# Substitutions in an antibody Fv directed at a Microgenomates response regulator

The site on this target, a two-component transcriptional regulator of the winged helix family from the Microgenomates group, poses a mixed chemical problem. A binder must cover a patch of leucine and methionine side chains while also accommodating the lysines and acidic residues beside it, whose charges are costly to remove from water.

Target sequence, possibly one domain of the protein: MYKILVAEDDKLLANAYKVKLAREGYDVLIAADGNEVISTIDNFVPDLIVLDLIMPKTDGFLVLEHLKKSDKWKNVPVLVSSNLSQSEDIVRATKLGADDYIVKSDLSMKVLGDKIKALLLKKGTPKP

Starting antibody Fv: VH: EVQLVQSGAEVKKPGESLKISCKGSGYDFAFNDVGWVRQMPGKGLEWMGMIFPVASAKRYSPSFQGQVTISADKSITTAYLQWSSLKASDTAMYYCARIDDLDTSNVLDPWGQGTLVTVSS VL: DIVMTQTPLSSPVTLGQPASISCRSSQSLVNVYGYNDLSWLQQRPGQPPRLLIYKASDRFSGVPDRFSGSGAGTDFTLKISRVEAEDVGVYYCMQDLDGTHTFGGGTKVEIK

Predicted structure:
């Protein structure tokens, strides 16, 4: 059972993510800000992180940078899901190590589910 | 019972604006995408676009991008399809449909009853 | 865009006889889960469409077992084993791969 950590401060949206992903058989934990990500990640040990770059009291770019510089967490795929849609923001997230990006204005639960599945398959690609 | 109820038929003139509605009930409206489908008289189904209400996230079919506006109001569980300036070629039946998560698949169920829009001079 | 091609355009059928409708996509509809993102819809005269089949072969709730879907990748078939009067209407295939949506052109089933 894959474990997905979702960093999202909008409670309704976070619940929508949790319901969708739980139906797909994932174990899902919600973090409402960057402090919750940091405080829970060692116990939860996620296989993938969905990260909003804009959360209260949290610079999501700094969280992303922290995760990708960590020997323990740098290989965990990070899917960014954010309202930031400028090419500069997407390029910045990619340079910091984001594995994929959803602009929330284009969000659907199918797109979210498909991208998460694709990233997990990439991580766990079957060996000959 | 899960239902989508659409606003009534419209008779309009070219250049007029129009906003038609699709009210959902019996399910969690905010968490399910709503799609819009056009059927021109005697023709097949055409996908127009969709909205995910909780995120206000919209995706348009390329041929409808910039031609219509899709929106939703979560507080009254209603999705909208809107034209700023109707053309005679907008004469069609318009359906809404819920995009539901079934066995990790997305399905269109239920459908609204349709709204007939007639645009004539 | 993924193009969906249905054949035949019209299928006149004697009551109680089978009907077969073909749908072909311009690219594979197999998604990351290994399913085919292919649905079949029925539109009876004067009614909105309704879902019959999803995942290419799974019958939706309340759909009679005389309806069956088969196929994979790019080639799909809807079969009605014994056509009844209530089966008159237009049938559409639809793909929803990667959050896009495209309908086939439709196949009219009618009693001759």

All structures and outcomes here are predictions from a structural model and have not been checked by experiment. HC and LC mark residues of the antibody's heavy and light chains, and residues without a chain label belong to the target. Numbering is sequential along each chain and follows no antibody convention. Each step modifies the current lead, the best design up to that point.

Step 1. HC Phe31→Leu + HC Thr104→Gly alters two loops of the starting design. The phenylalanine, in CDR-H1, lies against target Leu12, Asn15 and Ala16, and the threonine, in CDR-H3, touches Glu24. Predicted binding is much weaker, and the variant cannot be placed reliably on the target. Lost aromatic surface or a more flexible CDR-H3 could be responsible, but the two effects cannot be separated.

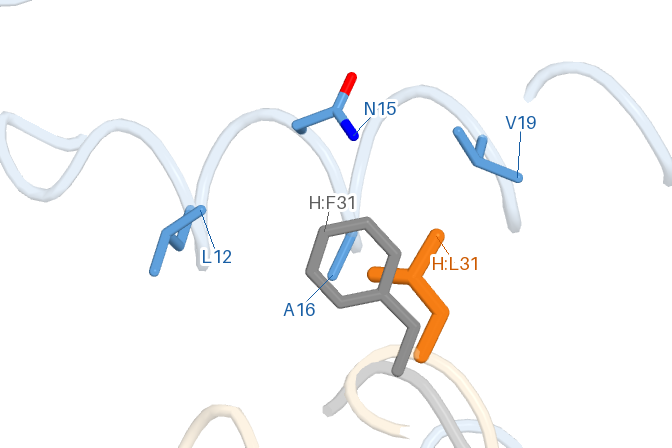
HC Phe31→Leu is shown with the old side chain in gray, the new one in orange, and target Leu12, Asn15, Ala16 and Val19 in blue. Each close-up shows one of several predicted models, with close polar atoms joined by dashes; some don't hold up in repeat predictions, and the text doesn't count them.

Step 2. HC Phe52→Leu replaces a CDR-H2 ring that rests on target Leu107 and Met109. Predicted binding is much stronger, and the variant becomes the current lead. Leucine keeps both partners, while HC Phe31 now reaches Val19, HC Ala55 meets Leu107 and HC Arg59 meets Asp106. The smaller side chain probably lets the surrounding loops settle closer to the hydrophobic patch.

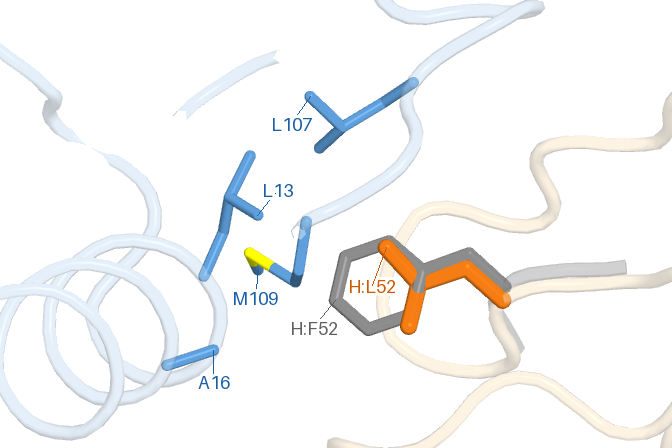
HC Phe52→Leu is shown with target Leu13, Ala16, Leu107 and Met109.

Step 3. LC Asp37→Tyr exchanges the CDR-L1 aspartate that forms a salt bridge with target Lys110. The result is stronger predicted binding, and the substitution is carried forward. Tyrosine lies against the lysine, LC Asn31 gains a hydrogen bond to Asp114, and LC Asp98 no longer sits close to that like charge. A better arrangement around Asp114 may outweigh the lost ion pair.

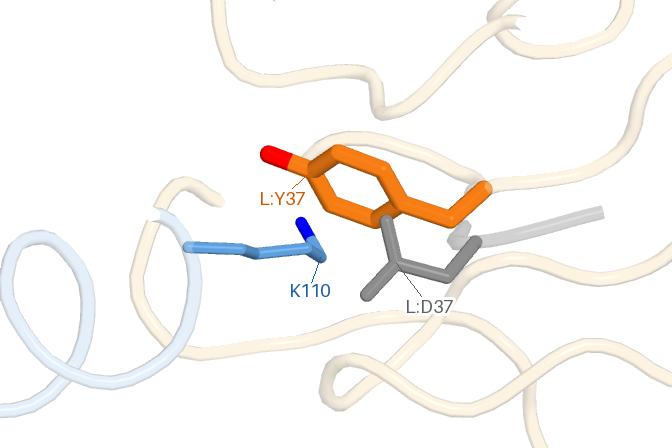
LC Asp37→Tyr appears beside target Lys110.

Step 4. LC Tyr37→Asn puts a small amide in place of the ring touching target Lys110. Predicted binding is weaker, so tyrosine stays. Asparagine forms a hydrogen bond with the lysine, but LC Asn31 loses its bond to Asp114 and LC Asp98 again approaches that carboxylate. A direct polar contact here seems to be worth less than the geometry of its neighbours.

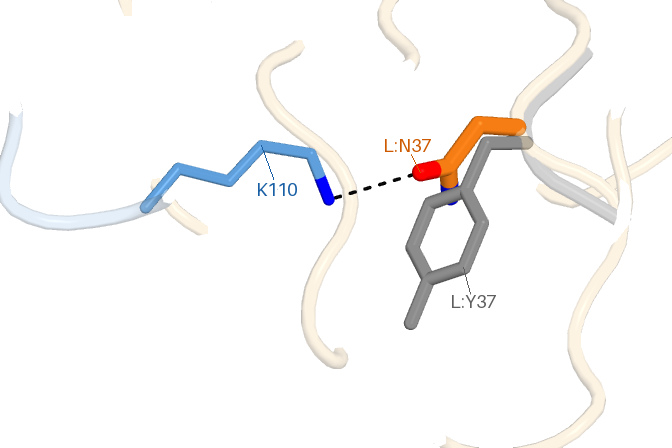
LC Tyr37→Asn is drawn with target Lys110.

Step 5. HC Val54→Leu lengthens a CDR-H2 side chain seated on target Leu12 and Leu13. Binding is predicted to be much weaker. Leucine retains only Leu13, HC Phe31 loses Asn15 and Val19, and HC Ala55 loses Leu107. The space is probably too tight for the longer side chain, which would push adjacent residues off the patch.

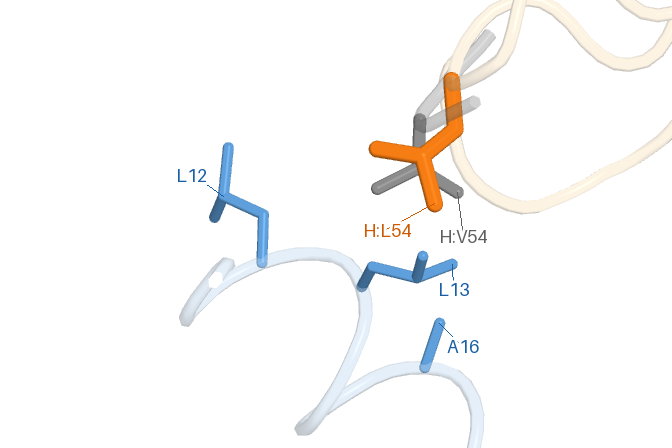
HC Val54→Leu is shown with target Leu12, Leu13 and Ala16.

Step 6. HC Val54→Ala + HC Ala57→Leu shrinks the residue on target Leu12 and Leu13 and enlarges one lying along the loop of Ser105, Asp106 and Leu107. Predicted binding is much weaker, with no dependable model of the complex. A cavity at the first position and crowding at the second are both plausible, though neither is tested alone.

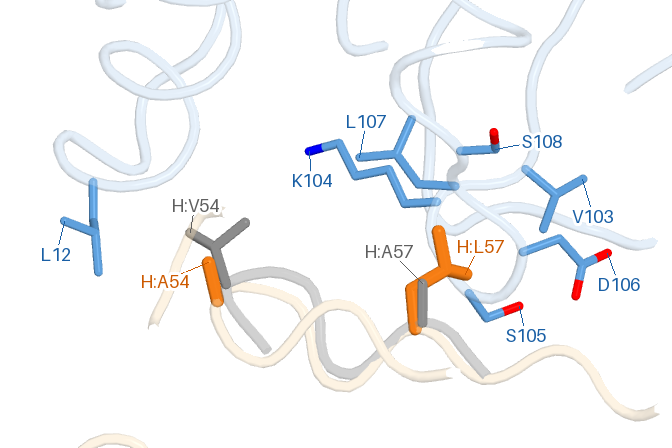
HC Val54→Ala + HC Ala57→Leu is laid onto the earlier design's pose, with target Leu12 and Val103 through Ser108.

Step 7. LC Val32→Ile adds a methyl group to a CDR-L1 residue contacting target Asp114, Lys117 and Ala118. This gives much weaker predicted binding. Isoleucine gives up Asp114 and reaches Leu121 farther along the helix, while the hydrogen bonds from LC Asn31 to Asp114 and from HC Thr104 to Lys110 disappear. The added bulk may displace the loops enough to break these polar contacts.

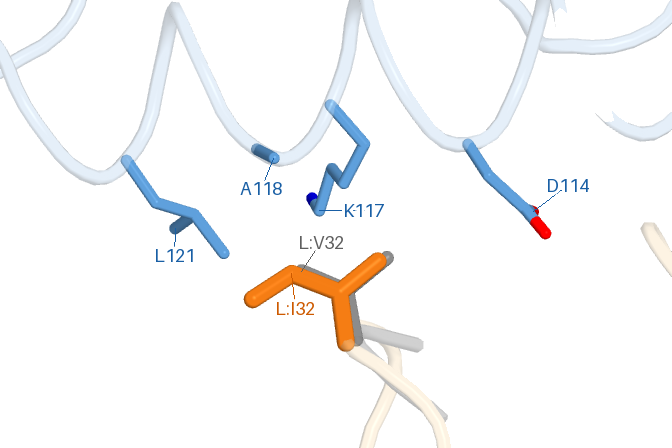
LC Val32→Ile appears with target Asp114, Lys117, Ala118 and Leu121.

Step 8. LC Tyr33→Arg replaces a CDR-L1 tyrosine that hydrogen-bonds to target Glu24 and the Gly113 backbone and leans on Asp114 and Lys117. Predicted binding is essentially unchanged, and the current lead is kept. Arginine preserves the backbone bond and forms salt bridges with Glu24 and Asp114, but the salt bridge from HC Asp101 to Lys20 and the bond from HC Thr104 to Lys110 are lost. Gains and losses appear to cancel.

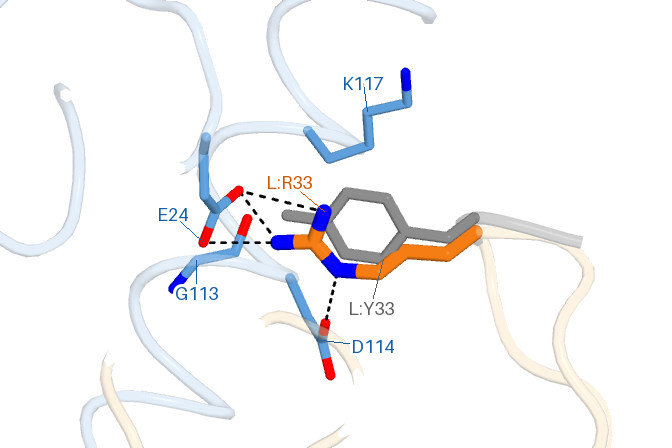
LC Tyr33→Arg is drawn with target Glu24, Gly113, Asp114 and Lys117.

Step 9. HC Asn106→Asp + LC Leu97→Val changes a CDR-H3 residue resting on target Lys110 and a CDR-L3 residue that only grazes Lys110 and Asp114. Predicted binding is stronger, and both substitutions enter the current lead. Their own contacts stay much the same, but LC Asp96 gains a salt bridge and a backbone hydrogen bond with Lys110. A more acidic surrounding plausibly suits the lysine, although neither substitution can be credited alone.

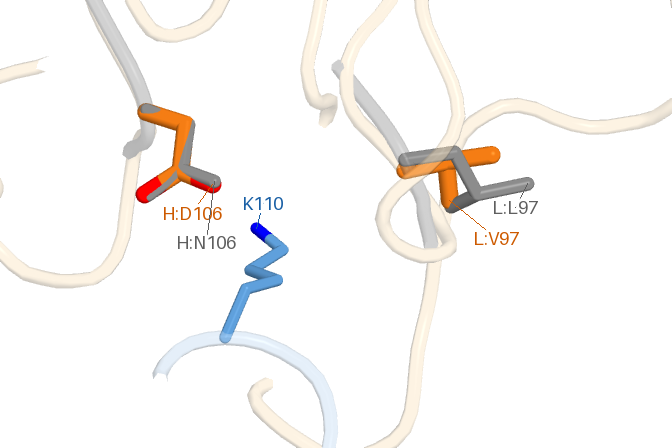
HC Asn106→Asp + LC Leu97→Val is shown with target Lys110.

Step 10. LC Asn31→Lys places a positive charge where a CDR-L1 amide hydrogen-bonds to target Asp114. The variant has weaker predicted binding. Lysine makes only marginal contact with the aspartate, and LC Asp98 comes close to that like charge. The short amide probably fits a distance and angle that the long, flexible lysine cannot match.

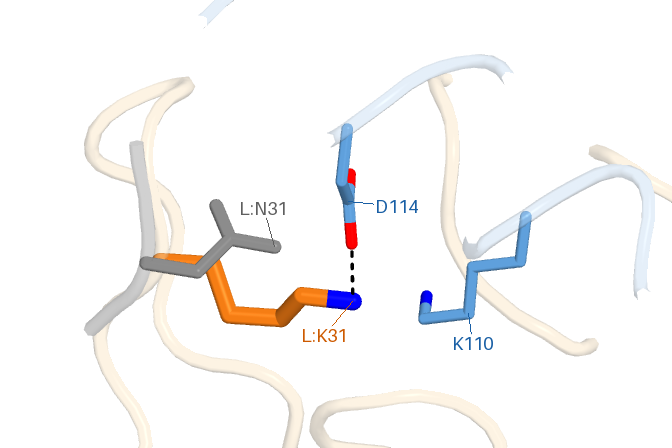
LC Asn31→Lys appears with target Lys110 and Asp114.

Step 11. LC Tyr37→Ala removes a ring that, in the current lead, only brushes target Lys110. Predicted binding is much weaker. Alanine makes no consistent contact, HC Arg59 loses its hold on Leu107, and HC Thr104 loses its bond to Lys110. New contacts, including a salt bridge from HC Asp100 to Arg23, do not compensate. The tyrosine may help set the orientation of the whole Fv.

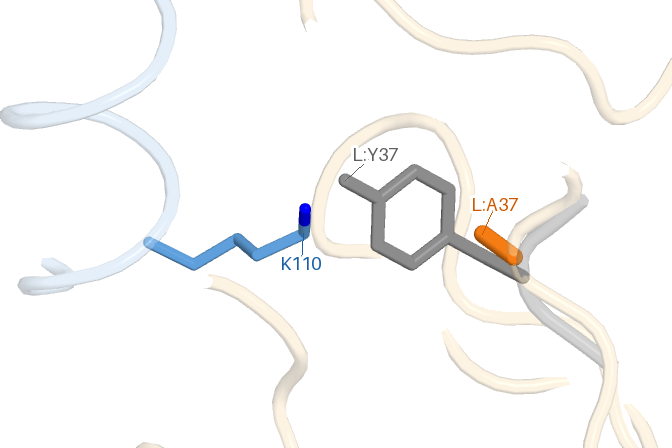
LC Tyr37→Ala is drawn beside target Lys110.

Step 12. HC Thr104→Asp introduces a charge at the CDR-H3 residue that shares a backbone hydrogen bond with target Lys110. Binding is predicted to be much weaker, and the position of the Fv becomes uncertain. Repulsion from Glu24, which the threonine touches in the starting design, is a possible cause, but there are no reliable contacts to confirm it.

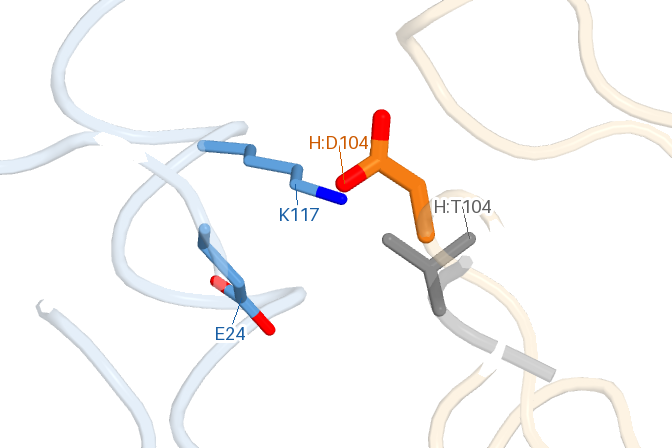
HC Thr104→Asp is shown with target Glu24 and Lys117.

Step 13. HC Asp101→Gln + LC Val97→Tyr neutralizes a CDR-H3 aspartate that pairs with target Lys20 near the like charge of Glu24, and enlarges a residue at the fringe of Lys110 and Asp114. Predicted binding is weaker. Glutamine hydrogen-bonds to Lys20 and makes a backbone hydrogen bond with Arg23, while tyrosine remains peripheral. HC Asp100 gains a salt bridge to Arg23, but LC Asp96 loses its bridge to Lys110. Giving up two lysine ion pairs may explain the decline, with each substitution's share unresolved.

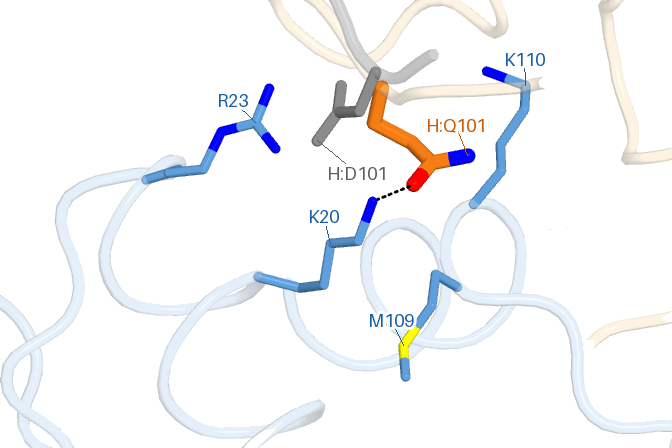
HC Asp101→Gln appears with target Lys20, Arg23, Met109 and Lys110.

Step 14. HC Val54→Ala + LC Asn31→Val trims the side chain on target Leu12 and Leu13 and replaces the amide bonded to Asp114. Much weaker predicted binding follows, and no trustworthy bound arrangement emerges. Alanine offers less hydrophobic surface and the valine side chain cannot form hydrogen bonds, so either substitution could contribute.

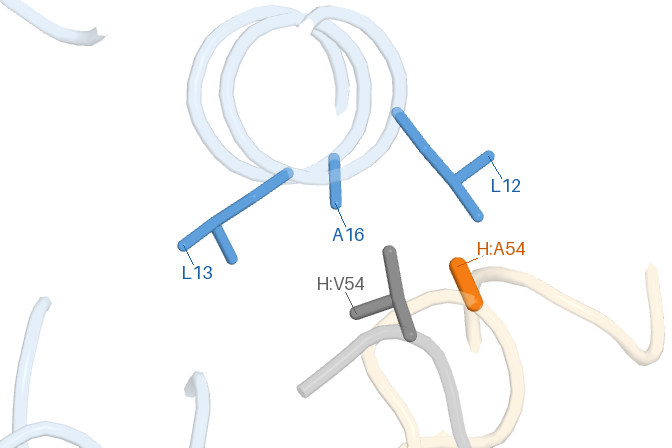
HC Val54→Ala is drawn with target Leu12, Leu13 and Ala16.

Step 15. HC Leu52→Phe returns the starting residue to the position touching target Leu107 and Met109. Predicted binding is weaker. The ring contacts both residues, but HC Phe31 loses Val19, HC Arg59 no longer lies against Leu107, and the framework residue HC Lys74 leaves Leu12. As step 2 suggests, phenylalanine seems to hold its neighbours away from the surface.

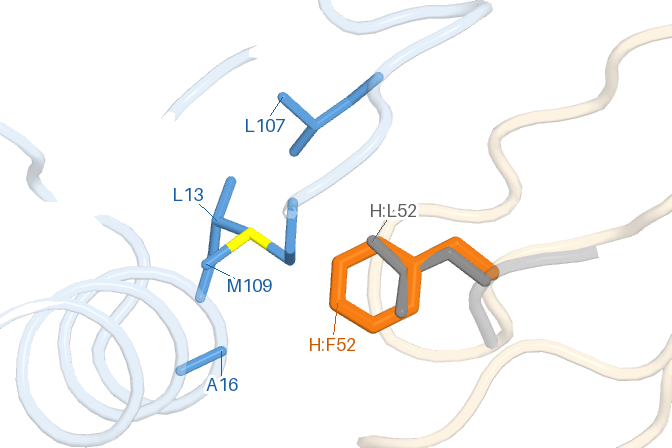
HC Leu52→Phe is shown with target Leu13, Ala16, Leu107 and Met109.

Step 16. LC Tyr37→Gln + LC Asp96→Trp alters two neighbours of target Lys110, the ring that skims it and the CDR-L3 aspartate that pairs with its charge. Predicted binding becomes much weaker. Glutamine scarcely reaches the lysine, while tryptophan lies against it and keeps the backbone hydrogen bond without the salt bridge. The bonds from HC Thr104 to Lys110 and from LC Asn31 to Asp114 also go. Lost charge pairing may matter, but replacing the tyrosine alone is already costly in other variants.

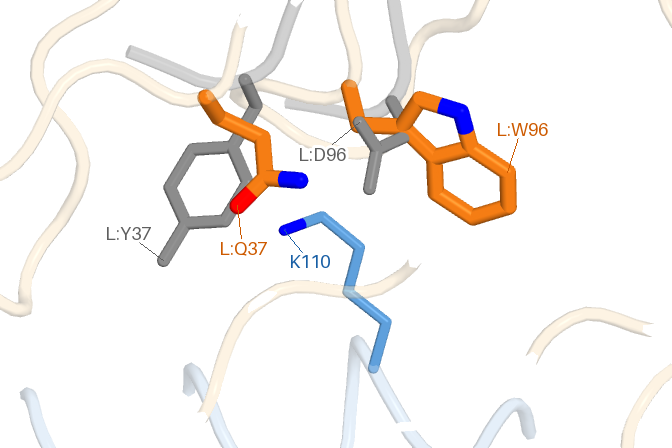
LC Tyr37→Gln + LC Asp96→Trp appears with target Lys110.

Step 17. LC Tyr37→Gly removes the entire side chain that lightly touches target Lys110. Binding is predicted to be weaker, and the current lead stands. Glycine has no lasting target contact, HC Arg59 loses Leu107 and LC Asn31 loses its bond to Asp114, although HC Asp100 pairs with Arg23. This again suggests a supporting role for the ring. The contacts do not explain why glycine costs less than alanine.

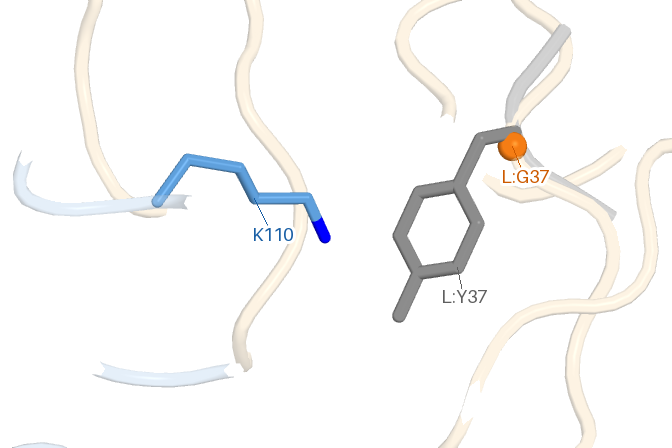
LC Tyr37→Gly is drawn beside target Lys110.

The best design overall is that of step 9, which carries HC Phe52→Leu + HC Asn106→Asp + LC Asp37→Tyr + LC Leu97→Val. Its predicted binding is much stronger than that of the starting design, and its interface is modelled with confidence.

Final sequence: VH: EVQLVQSGAEVKKPGESLKISCKGSGYDFAFNDVGWVRQMPGKGLEWMGMILPVASAKRYSPSFQGQVTISADKSITTAYLQWSSLKASDTAMYYCARIDDLDTSDVLDPWGQGTLVTVSS VL: DIVMTQTPLSSPVTLGQPASISCRSSQSLVNVYGYNYLSWLQQRPGQPPRLLIYKASDRFSGVPDRFSGSGAGTDFTLKISRVEAEDVGVYYCMQDVDGTHTFGGGTKVEIK

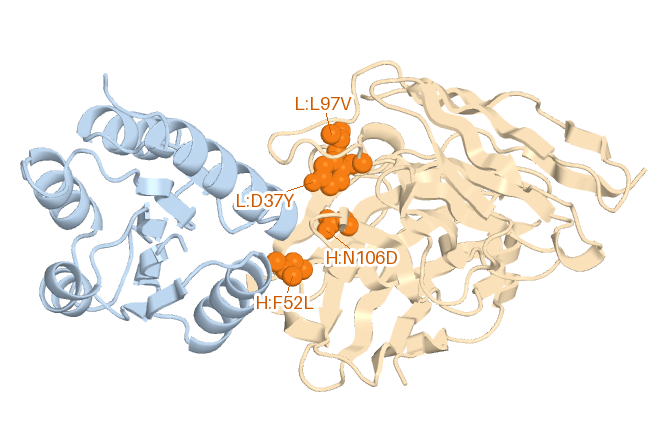
The whole final complex is shown with the target in pale blue, the antibody in pale orange, and side chains that differ from the start as orange spheres.

On the hydrophobic part of the site, the predictions favor closely sized nonpolar side chains. Leucine suits HC 52 better than phenylalanine against target Leu107 and Met109, and valine suits HC 54 better than leucine against Leu12 and Leu13. HC Phe31 covers the helix from Leu12 to Val19 and HC Ala57 fits against Asp106 and Leu107, although neither is varied alone. HC Lys58 and HC Arg59 add hydrogen bonds to the backbone of that target loop.

On the charged part, the predictions favor surrounding target Lys110 with LC Asp96, HC Asp106 and a neutral HC Thr104, with the caveat that HC Asp106 is introduced only together with LC Val97. Tyrosine is preferred at LC 37 over every alternative tried, despite its light direct contact. Asparagine at LC 31 suits Asp114, valine at LC 32 fits the helix beside it, and HC Asp101 supplies a counter-charge for Lys20. LC 33 accepts either tyrosine or arginine, both of which reach Glu24 and the Gly113 backbone.

The predictions disfavor extra bulk at HC 52, HC 54 and LC 32, an aspartate at HC 104, a lysine at LC 31, and loss of the ring at LC 37. Across this site, they tend to reward side chains that let neighbouring contacts form over those that gain a contact of their own at their neighbours' expense.